Researcher: The target is cytidine deaminase from Lachnospiraceae: MISPLVEAGAVSAALLTEKGNIYVGVCIDAACSLGMCAESNAIANMITNGESHIAKIVAVMPDGKTGIPCGACREFLMQLDASAGQIEILCGYETKKVVQLKMLIPDWWHTKTLNME

The starting minibinder is: SNAAAKLAAYAVMAPWRIVDETDLSDEDTRRVAARLRRLIVLIDRQGMSPREQIRELDREMERQRRRGGDASAALLRIYRRMRRFAREMLRAEQ

The two are predicted to dock like this:
């Protein structure tokens, strides 16, 4: 607990960069729509450390199961670089099932830009 | 706790790297995943600090050294990375 009005860590996320580094983030729950997703916090941590190219990402729920990114986080991921659609999202670690981000957000805000192959 | 949540996410990411590098059978992959999930849930439910996480990981690593086999070897590689990450969290708290 951060304060009576702010809770953190119900959901967590990790991302693996193309350089092989792992960055983690936790969700923040706060009133007035001030919360942040765990994935967005992991991305911020990566960017603060000078990296921007993600190979793989996972979110982990309190019960230890994987979750998929919310729509806002899918959009954020797509905007990071031209190859973001190839980011692998872990859907079930018992079977190593993954999907590429492009399968979860095939039409995003700048779908028509030629620079986002 | 915040530390437990961070380790949980790291712990799920670590198998991805190790499985990419290791030719585990489907059965051994399921054993690794099941064992790891149980540990993640335990750490989260107890709100383990980084120091407590290191102690629990040391116990788990000893169990896997005694068991042996491909699944245990993969778990040991995952646990070593998790332990290193927990030590980094412990240092950040100092």
């Amino acid at each position: 607990m951060i304060s009576p009005l702010v809770e953190a860590g119900a959901v967590s996320a990790a991302l693996l960069t193309e350089k092989g580094n792992i960055y983690v983030g936790v969700c923040i729950d706060a009133a007035c729509s001030l919360g942040m997703c765990a994935e967005s916090n992991a991305i911020a941590n990566m960017i603060t450390n000078g990296e921007s190219h993600i190979a793989k990402i996972v979110a982990v729920m309190p019960d230890g199961k994987t979750g998929i990114p919310c729509g806002a986080c899918r959009e954020f991921l797509m905007q990071l670089d031209a190859s973001a659609g190839q980011i692998e999202i872990l859907c079930g670690y018992e079977t190593k099932k993954v999907v590429q981000l492009k399968m979860l957000i095939p039409d995003w805000w700048h779908t028509k830009t030629l620079n986002m192959e | 706790s915040n530390a437990a949540a961070k380790l949980a996410a790291y712990a799920v990411m670590a198998p991805w790297r190790i499985v990419d590098e290791t030719d585990l059978s489907d059965e051994d992959t399921r054993r690794v995943a099941a064992r790891l999930r149980r540990l993640i849930v335990l750490i989260d439910r107890q709100g383990m600090s980084p120091r407590e996480q290191i102690r629990e990981l040391d116990r788990e690593m000893e169990r896997q050294r005694r068991r042996g086999g491909d699944a245990s070897a993969a778990l040991l590689r995952i646990y070593r990375r998790m332990r290193r990450f927990a030590r980094e969290m412990l240092r950040a708290e100092q």

Modeller: All structures and binding outcomes here are computed predictions, not measurements.

Researcher: What do Ala9Ile and Arg30Ile do to the binder?

Modeller: The modelled interaction gets much weaker, with no reliable pose. Ala9, in the first helix, lay against the target's Ser12, Ala13 and Ala14, where a branched side chain may not fit. Arg30, in the second helix, only grazed target Glu94. The starting design remains our reference.

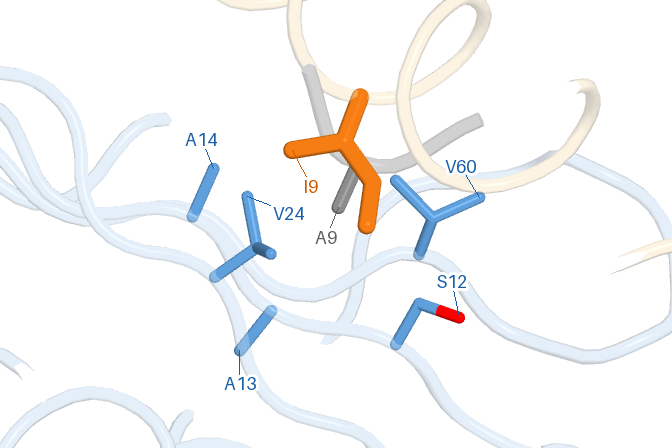
Ala9Ile beside target Ser12, Ala13 and Ala14, with the old side chain gray, the new orange and the target blue. Each close-up shows one of several predicted models, with close polar atoms joined by dashes; the description keeps to bonds found in a majority of the models.

Researcher: And Ala8Val with Asp20Asn?

Modeller: They are predicted to impair binding, and the mutant's placement is uncertain. Ala8 lightly touched target Ser12 and Val60. Asp20 formed a salt bridge with target Lys56, which neutral asparagine cannot do, though either replacement could be responsible.

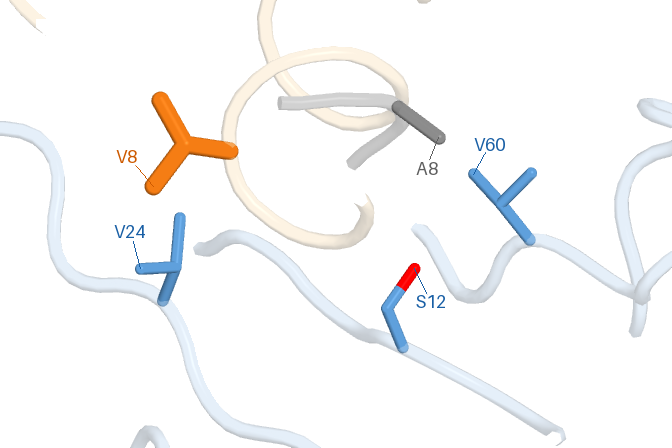
Ala8Val overlaid on the earlier pose, near target Ser12 and Val60.

Researcher: What about Ala8Gly with Ala9Leu?

Modeller: The modelled interaction weakens, without a dependable pose. Glycine may loosen the first helix, while leucine may crowd the target strand that Ala9 rested on.

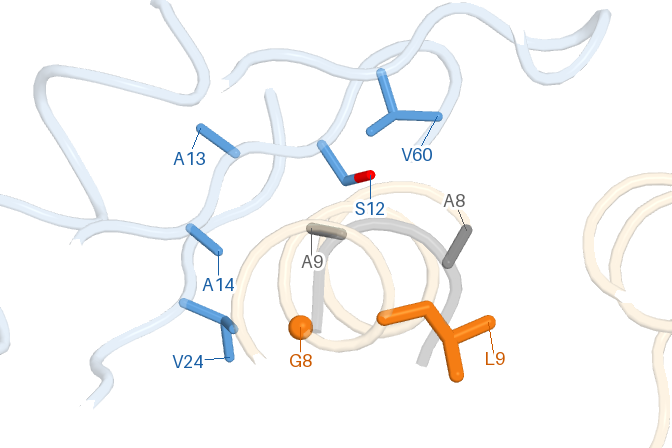
Ala8Gly and Ala9Leu overlaid on the earlier pose, near target Ser12, Ala13 and Ala14.

Researcher: How do Arg37Val and Val41Ile fare?

Modeller: They are predicted to impair binding severely, leaving the pose unresolved. From the second helix, Arg37 hydrogen-bonded to the backbone of target Asp63 and lay against Lys65 and Tyr93. Valine's side chain cannot make that bond. Val41 only brushed the same target loop.

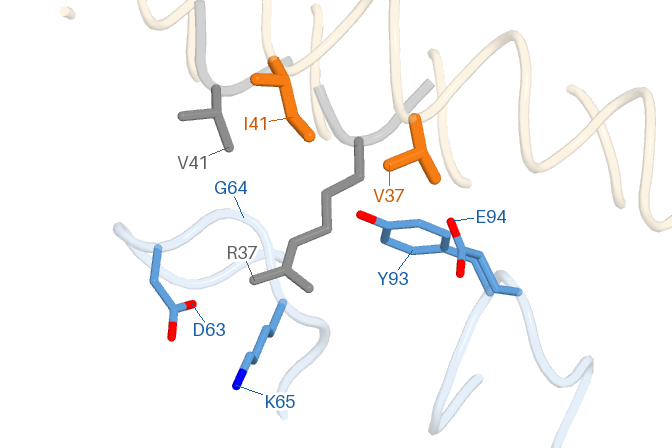
Arg37Val and Val41Ile by target Asp63, Gly64, Lys65 and Tyr93.

Researcher: Val12Trp with Phe85Arg?

Modeller: The modelled interaction gets weaker, and no trustworthy pose emerges. Val12 nestled against target Val58, Val60 and Tyr93, where tryptophan may be too large. In the fourth helix, arginine puts a charge where Phe85 covered target Val24.

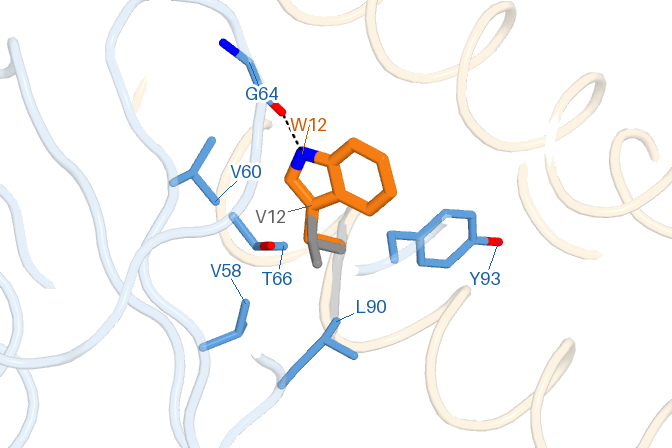
Val12Trp among target Val58, Val60 and Tyr93.

Researcher: Asp20Glu with Arg37Met?

Modeller: This mutant is predicted to impair binding greatly, and cannot be placed with confidence. Glutamate keeps the charge that paired with target Lys56, but methionine lacks a side-chain donor for the target's Asp63 backbone, making it the likelier culprit.

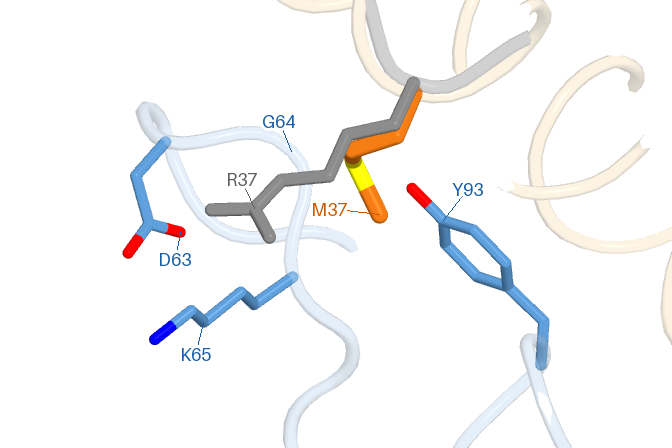
Arg37Met overlaid on the earlier pose, near target Asp63, Lys65 and Tyr93.

Researcher: And Asp20Glu with Lys6Arg?

Modeller: The modelled interaction gets stronger, so this becomes the reference. The contacts don't explain why: Arg6 touches target Val24 less than lysine did, and Glu20 has no stable partner here. The binder shifts, bringing its Ala9, Val12 and Pro15 against target Val24, Ala14 and Tyr93 respectively, while its Ala5 loses a backbone hydrogen bond to target Ser12.

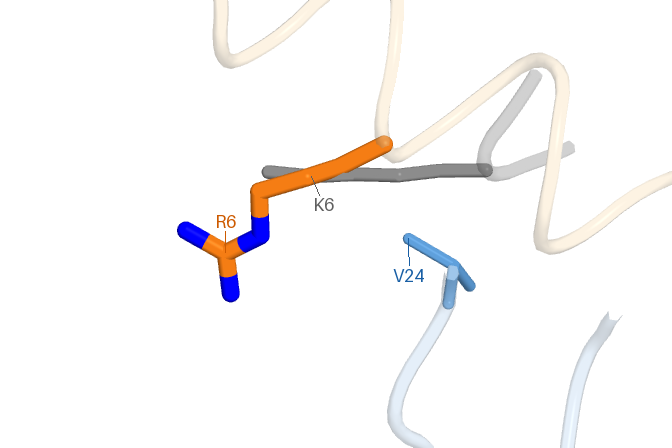
Lys6Arg near target Val24, with the old binder overlaid on the new pose.

Researcher: From there, Arg6Leu with Arg45Glu?

Modeller: They are predicted to impair binding. Leu6 grazes target Ser12 instead of Val24, and Glu45 loses arginine's faint touch on target Pro62. The binder moves, and its Trp16 loses packing and a hydrogen bond to the backbone of target Ile57, which may contribute.

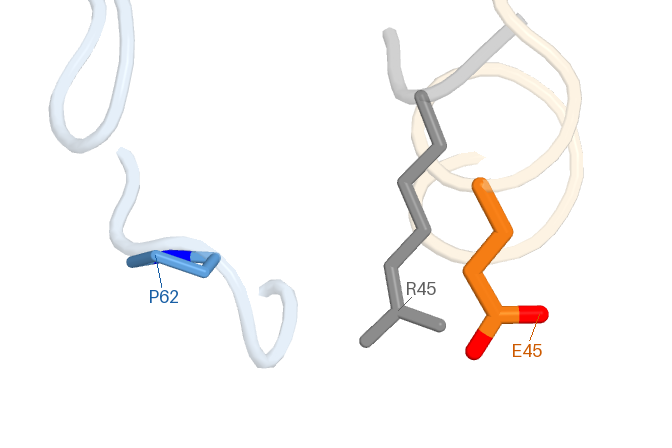
Arg45Glu near target Pro62.

Researcher: Ala11Gly with Gln46Arg?

Modeller: The modelled interaction is essentially unchanged, so the reference stays. Neither position holds a lasting target contact before or after. The pose shifts, restoring the bond from binder Ala5 to target Ser12 but giving up packing elsewhere.

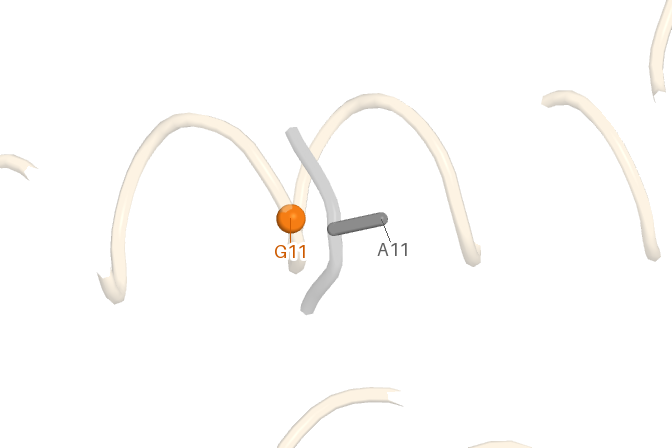
Ala11Gly, with no target residue close enough to draw.

Researcher: Ile18Trp with Ala33Tyr?

Modeller: The modelled interaction gets weaker. Ile18 leaned on target Tyr93 and Lys96, and tryptophan keeps neither contact. Tyr33 meets target Tyr93 and Glu94, as alanine already did. The added bulk may be what shifts the binder.

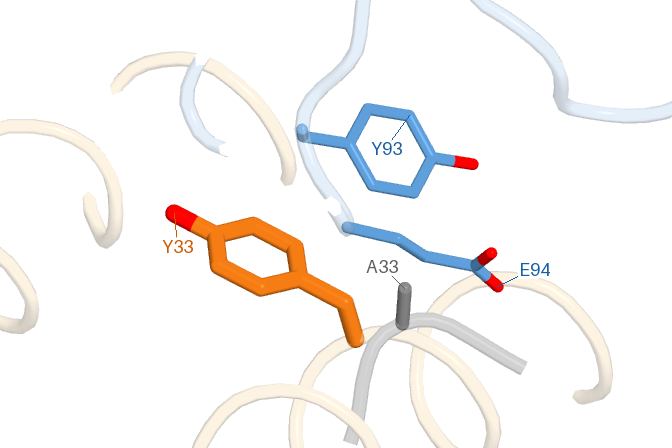
Ala33Tyr beside target Tyr93 and Glu94.

Researcher: Arg6Ala with Pro15Ala?

Modeller: They are predicted to improve binding greatly, giving a new reference. Ala6 skims target Ser12, Val24 and Val26, and Ala15 gives up proline's contact with target Tyr93. The binder resettles, its Ala5 and Ala9 returning to target Ser12. Proline disrupts helical hydrogen bonding, so removing it may steady the first helix, though that effect is not isolated.

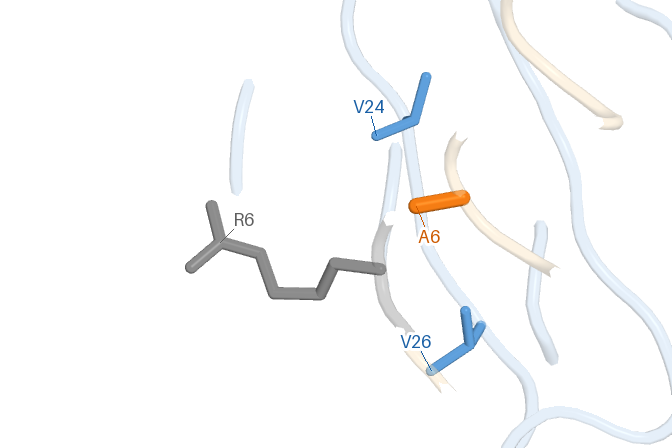
Arg6Ala near target Val24 and Val26, with the old binder overlaid on the new pose.

Researcher: What about Ala6Arg with Arg17Leu?

Modeller: The modelled interaction strengthens, and this mutant becomes the reference. Arg6 now rests on target Val24. Leu17 keeps arginine's contact with target Leu16 and adds Lys56, plausibly suiting their hydrocarbon surfaces while removing a positive charge near that lysine. Binder Trp16 also gains packing on target Ile57 and Val58. Evidently the improvement does not need alanine at position 6.

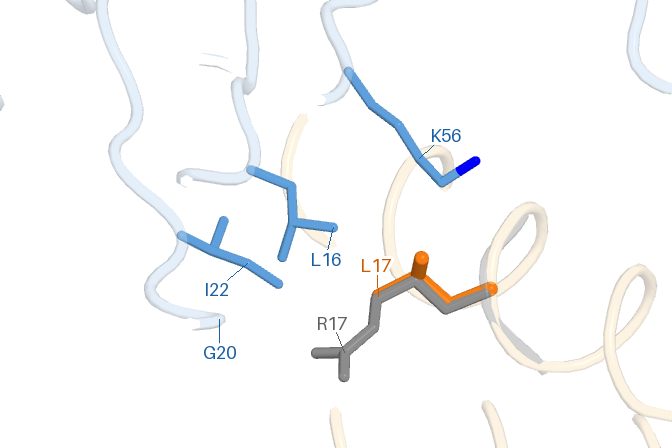
Arg17Leu beside target Leu16, Ile22 and Lys56.

Researcher: Arg30Gln with Phe85Tyr?

Modeller: Predicted binding hardly changes, and neither is kept. Gln30 grazes target Glu94 as arginine did. Tyr85 touches target Val24 more lightly than phenylalanine, while binder Tyr10 gains contact there, perhaps compensating.

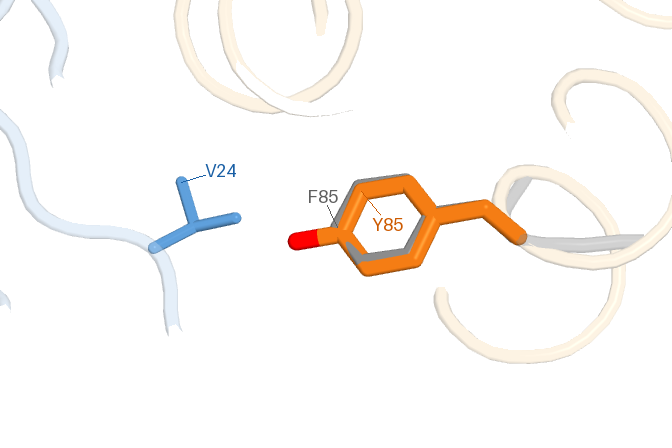
Phe85Tyr near target Val24.

Researcher: Arg37Gln with Asp70Pro?

Modeller: The modelled interaction holds about level, so the reference stands. Gln37 preserves the hydrogen bond to the target's Asp63 backbone and the packing on Gly64 and Tyr93, while leaving Lys65. Alongside the valine and methionine mutants, this suggests that hydrogen bonding matters more here than charge. Binder position 70 has no persistent contact either way.

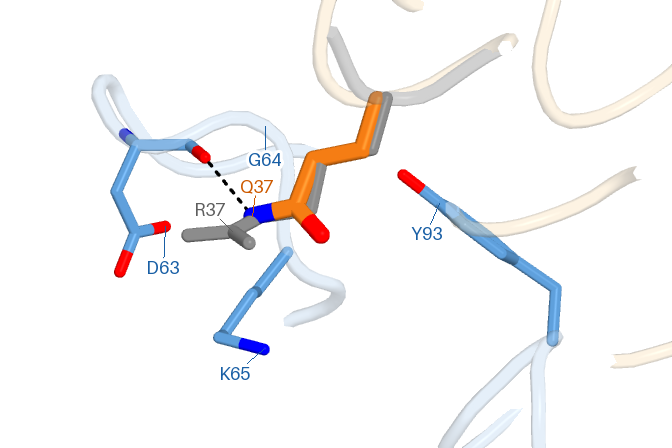
Arg37Gln by target Asp63, Gly64, Lys65 and Tyr93.

Researcher: Met13Phe with Ala33Leu?

Modeller: They are predicted to impair binding sharply. Phe13 retains methionine's contacts with target Ala14, Leu15, Leu16, Ile22 and Lys56, and adds Val58. Leu33 stays on target Tyr93 and Glu94, adding a backbone hydrogen bond to Tyr93. But binder Ala9, Leu17 and Val19 each lose packing, so the larger side chains may prop the helix away.

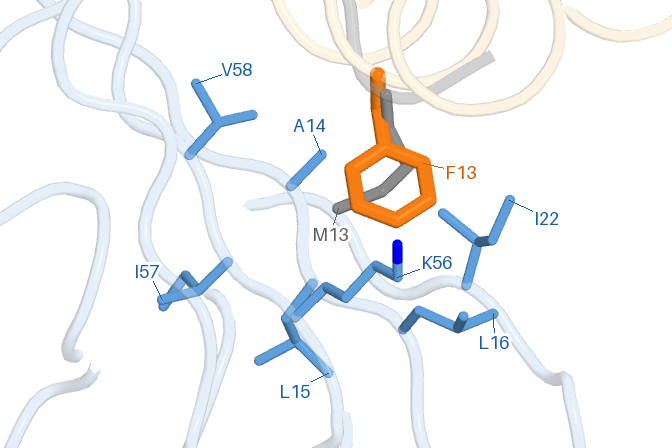
Met13Phe among target Ala14, Leu16, Ile22, Lys56 and Val58.

Researcher: Ala9Ile with Val41Ser?

Modeller: The modelled interaction becomes far weaker. Ile9 extends alanine's contacts to target Val24 and Val60, but binder Ala5 comes off target Gly9 and Ser12, and binder Val12 off Val60. Ser41 loses valine's contact with target Asp63. Every mutant enlarging position 9 has suffered, suggesting a tight fit, though each carried another replacement.

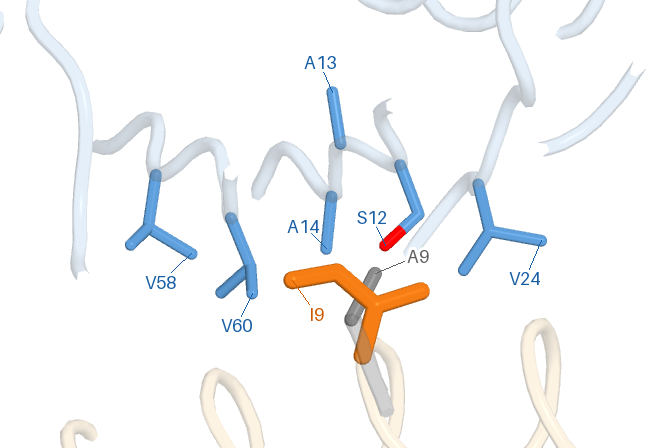
Ala9Ile among target Ser12, Ala13, Ala14, Val24 and Val60.

Researcher: Asn2Gln with Tyr10Phe?

Modeller: Predicted binding stays much the same, and the reference is retained. Near the binder's tip, Gln2 settles on target Ala8, which asparagine only brushed. Phe10 covers target Ile22 as tyrosine did, so the hydroxyl seems dispensable.

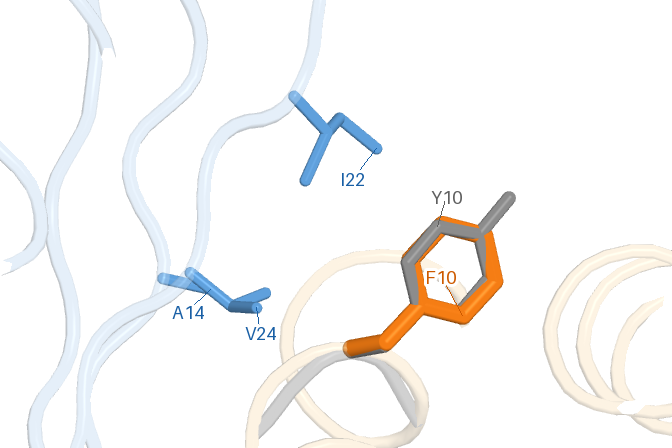
Tyr10Phe near target Ala14, Ile22 and Val24.

Researcher: Which design comes out best overall?

Modeller: The one carrying Lys6Arg, Pro15Ala, Arg17Leu and Asp20Glu. It is predicted to bind far more strongly than the start, with a confidently modelled interface: SNAAARLAAYAVMAAWLIVEETDLSDEDTRRVAARLRRLIVLIDRQGMSPREQIRELDREMERQRRRGGDASAALLRIYRRMRRFAREMLRAEQ

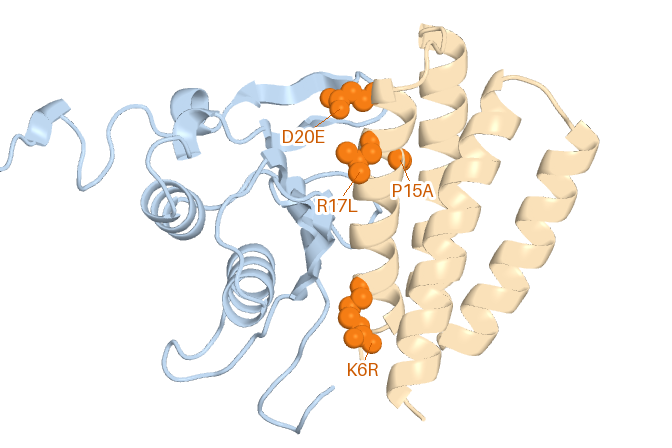
The final complex, with the target pale blue, the binder pale orange and the replaced side chains as orange spheres.

Researcher: What does this target want from a binder?

Modeller: The predictions favor a proline-free first helix lying close against the target's strands. On the binder, that means small Ala5 and Ala9 near target Ser12, an aromatic at 10 over target Ile22, and Val12, Met13, Trp16 and Leu17 covering the largely hydrophobic surface. Binder Arg6 and Phe85 rest on target Val24. An acid at binder position 20 can pair with target Lys56, as Glu20 does in the final model despite the target's nearby Glu88.

In the second helix, they favor alanine at 33 and a long hydrogen-bond donor, arginine or glutamine, at 37 for the target's Asp63 backbone. They disfavor nonpolar residues at 37 and extra bulk at 9, 12, 13 or 33, even when it adds contacts. Because replacements came in pairs, these preferences are inferences.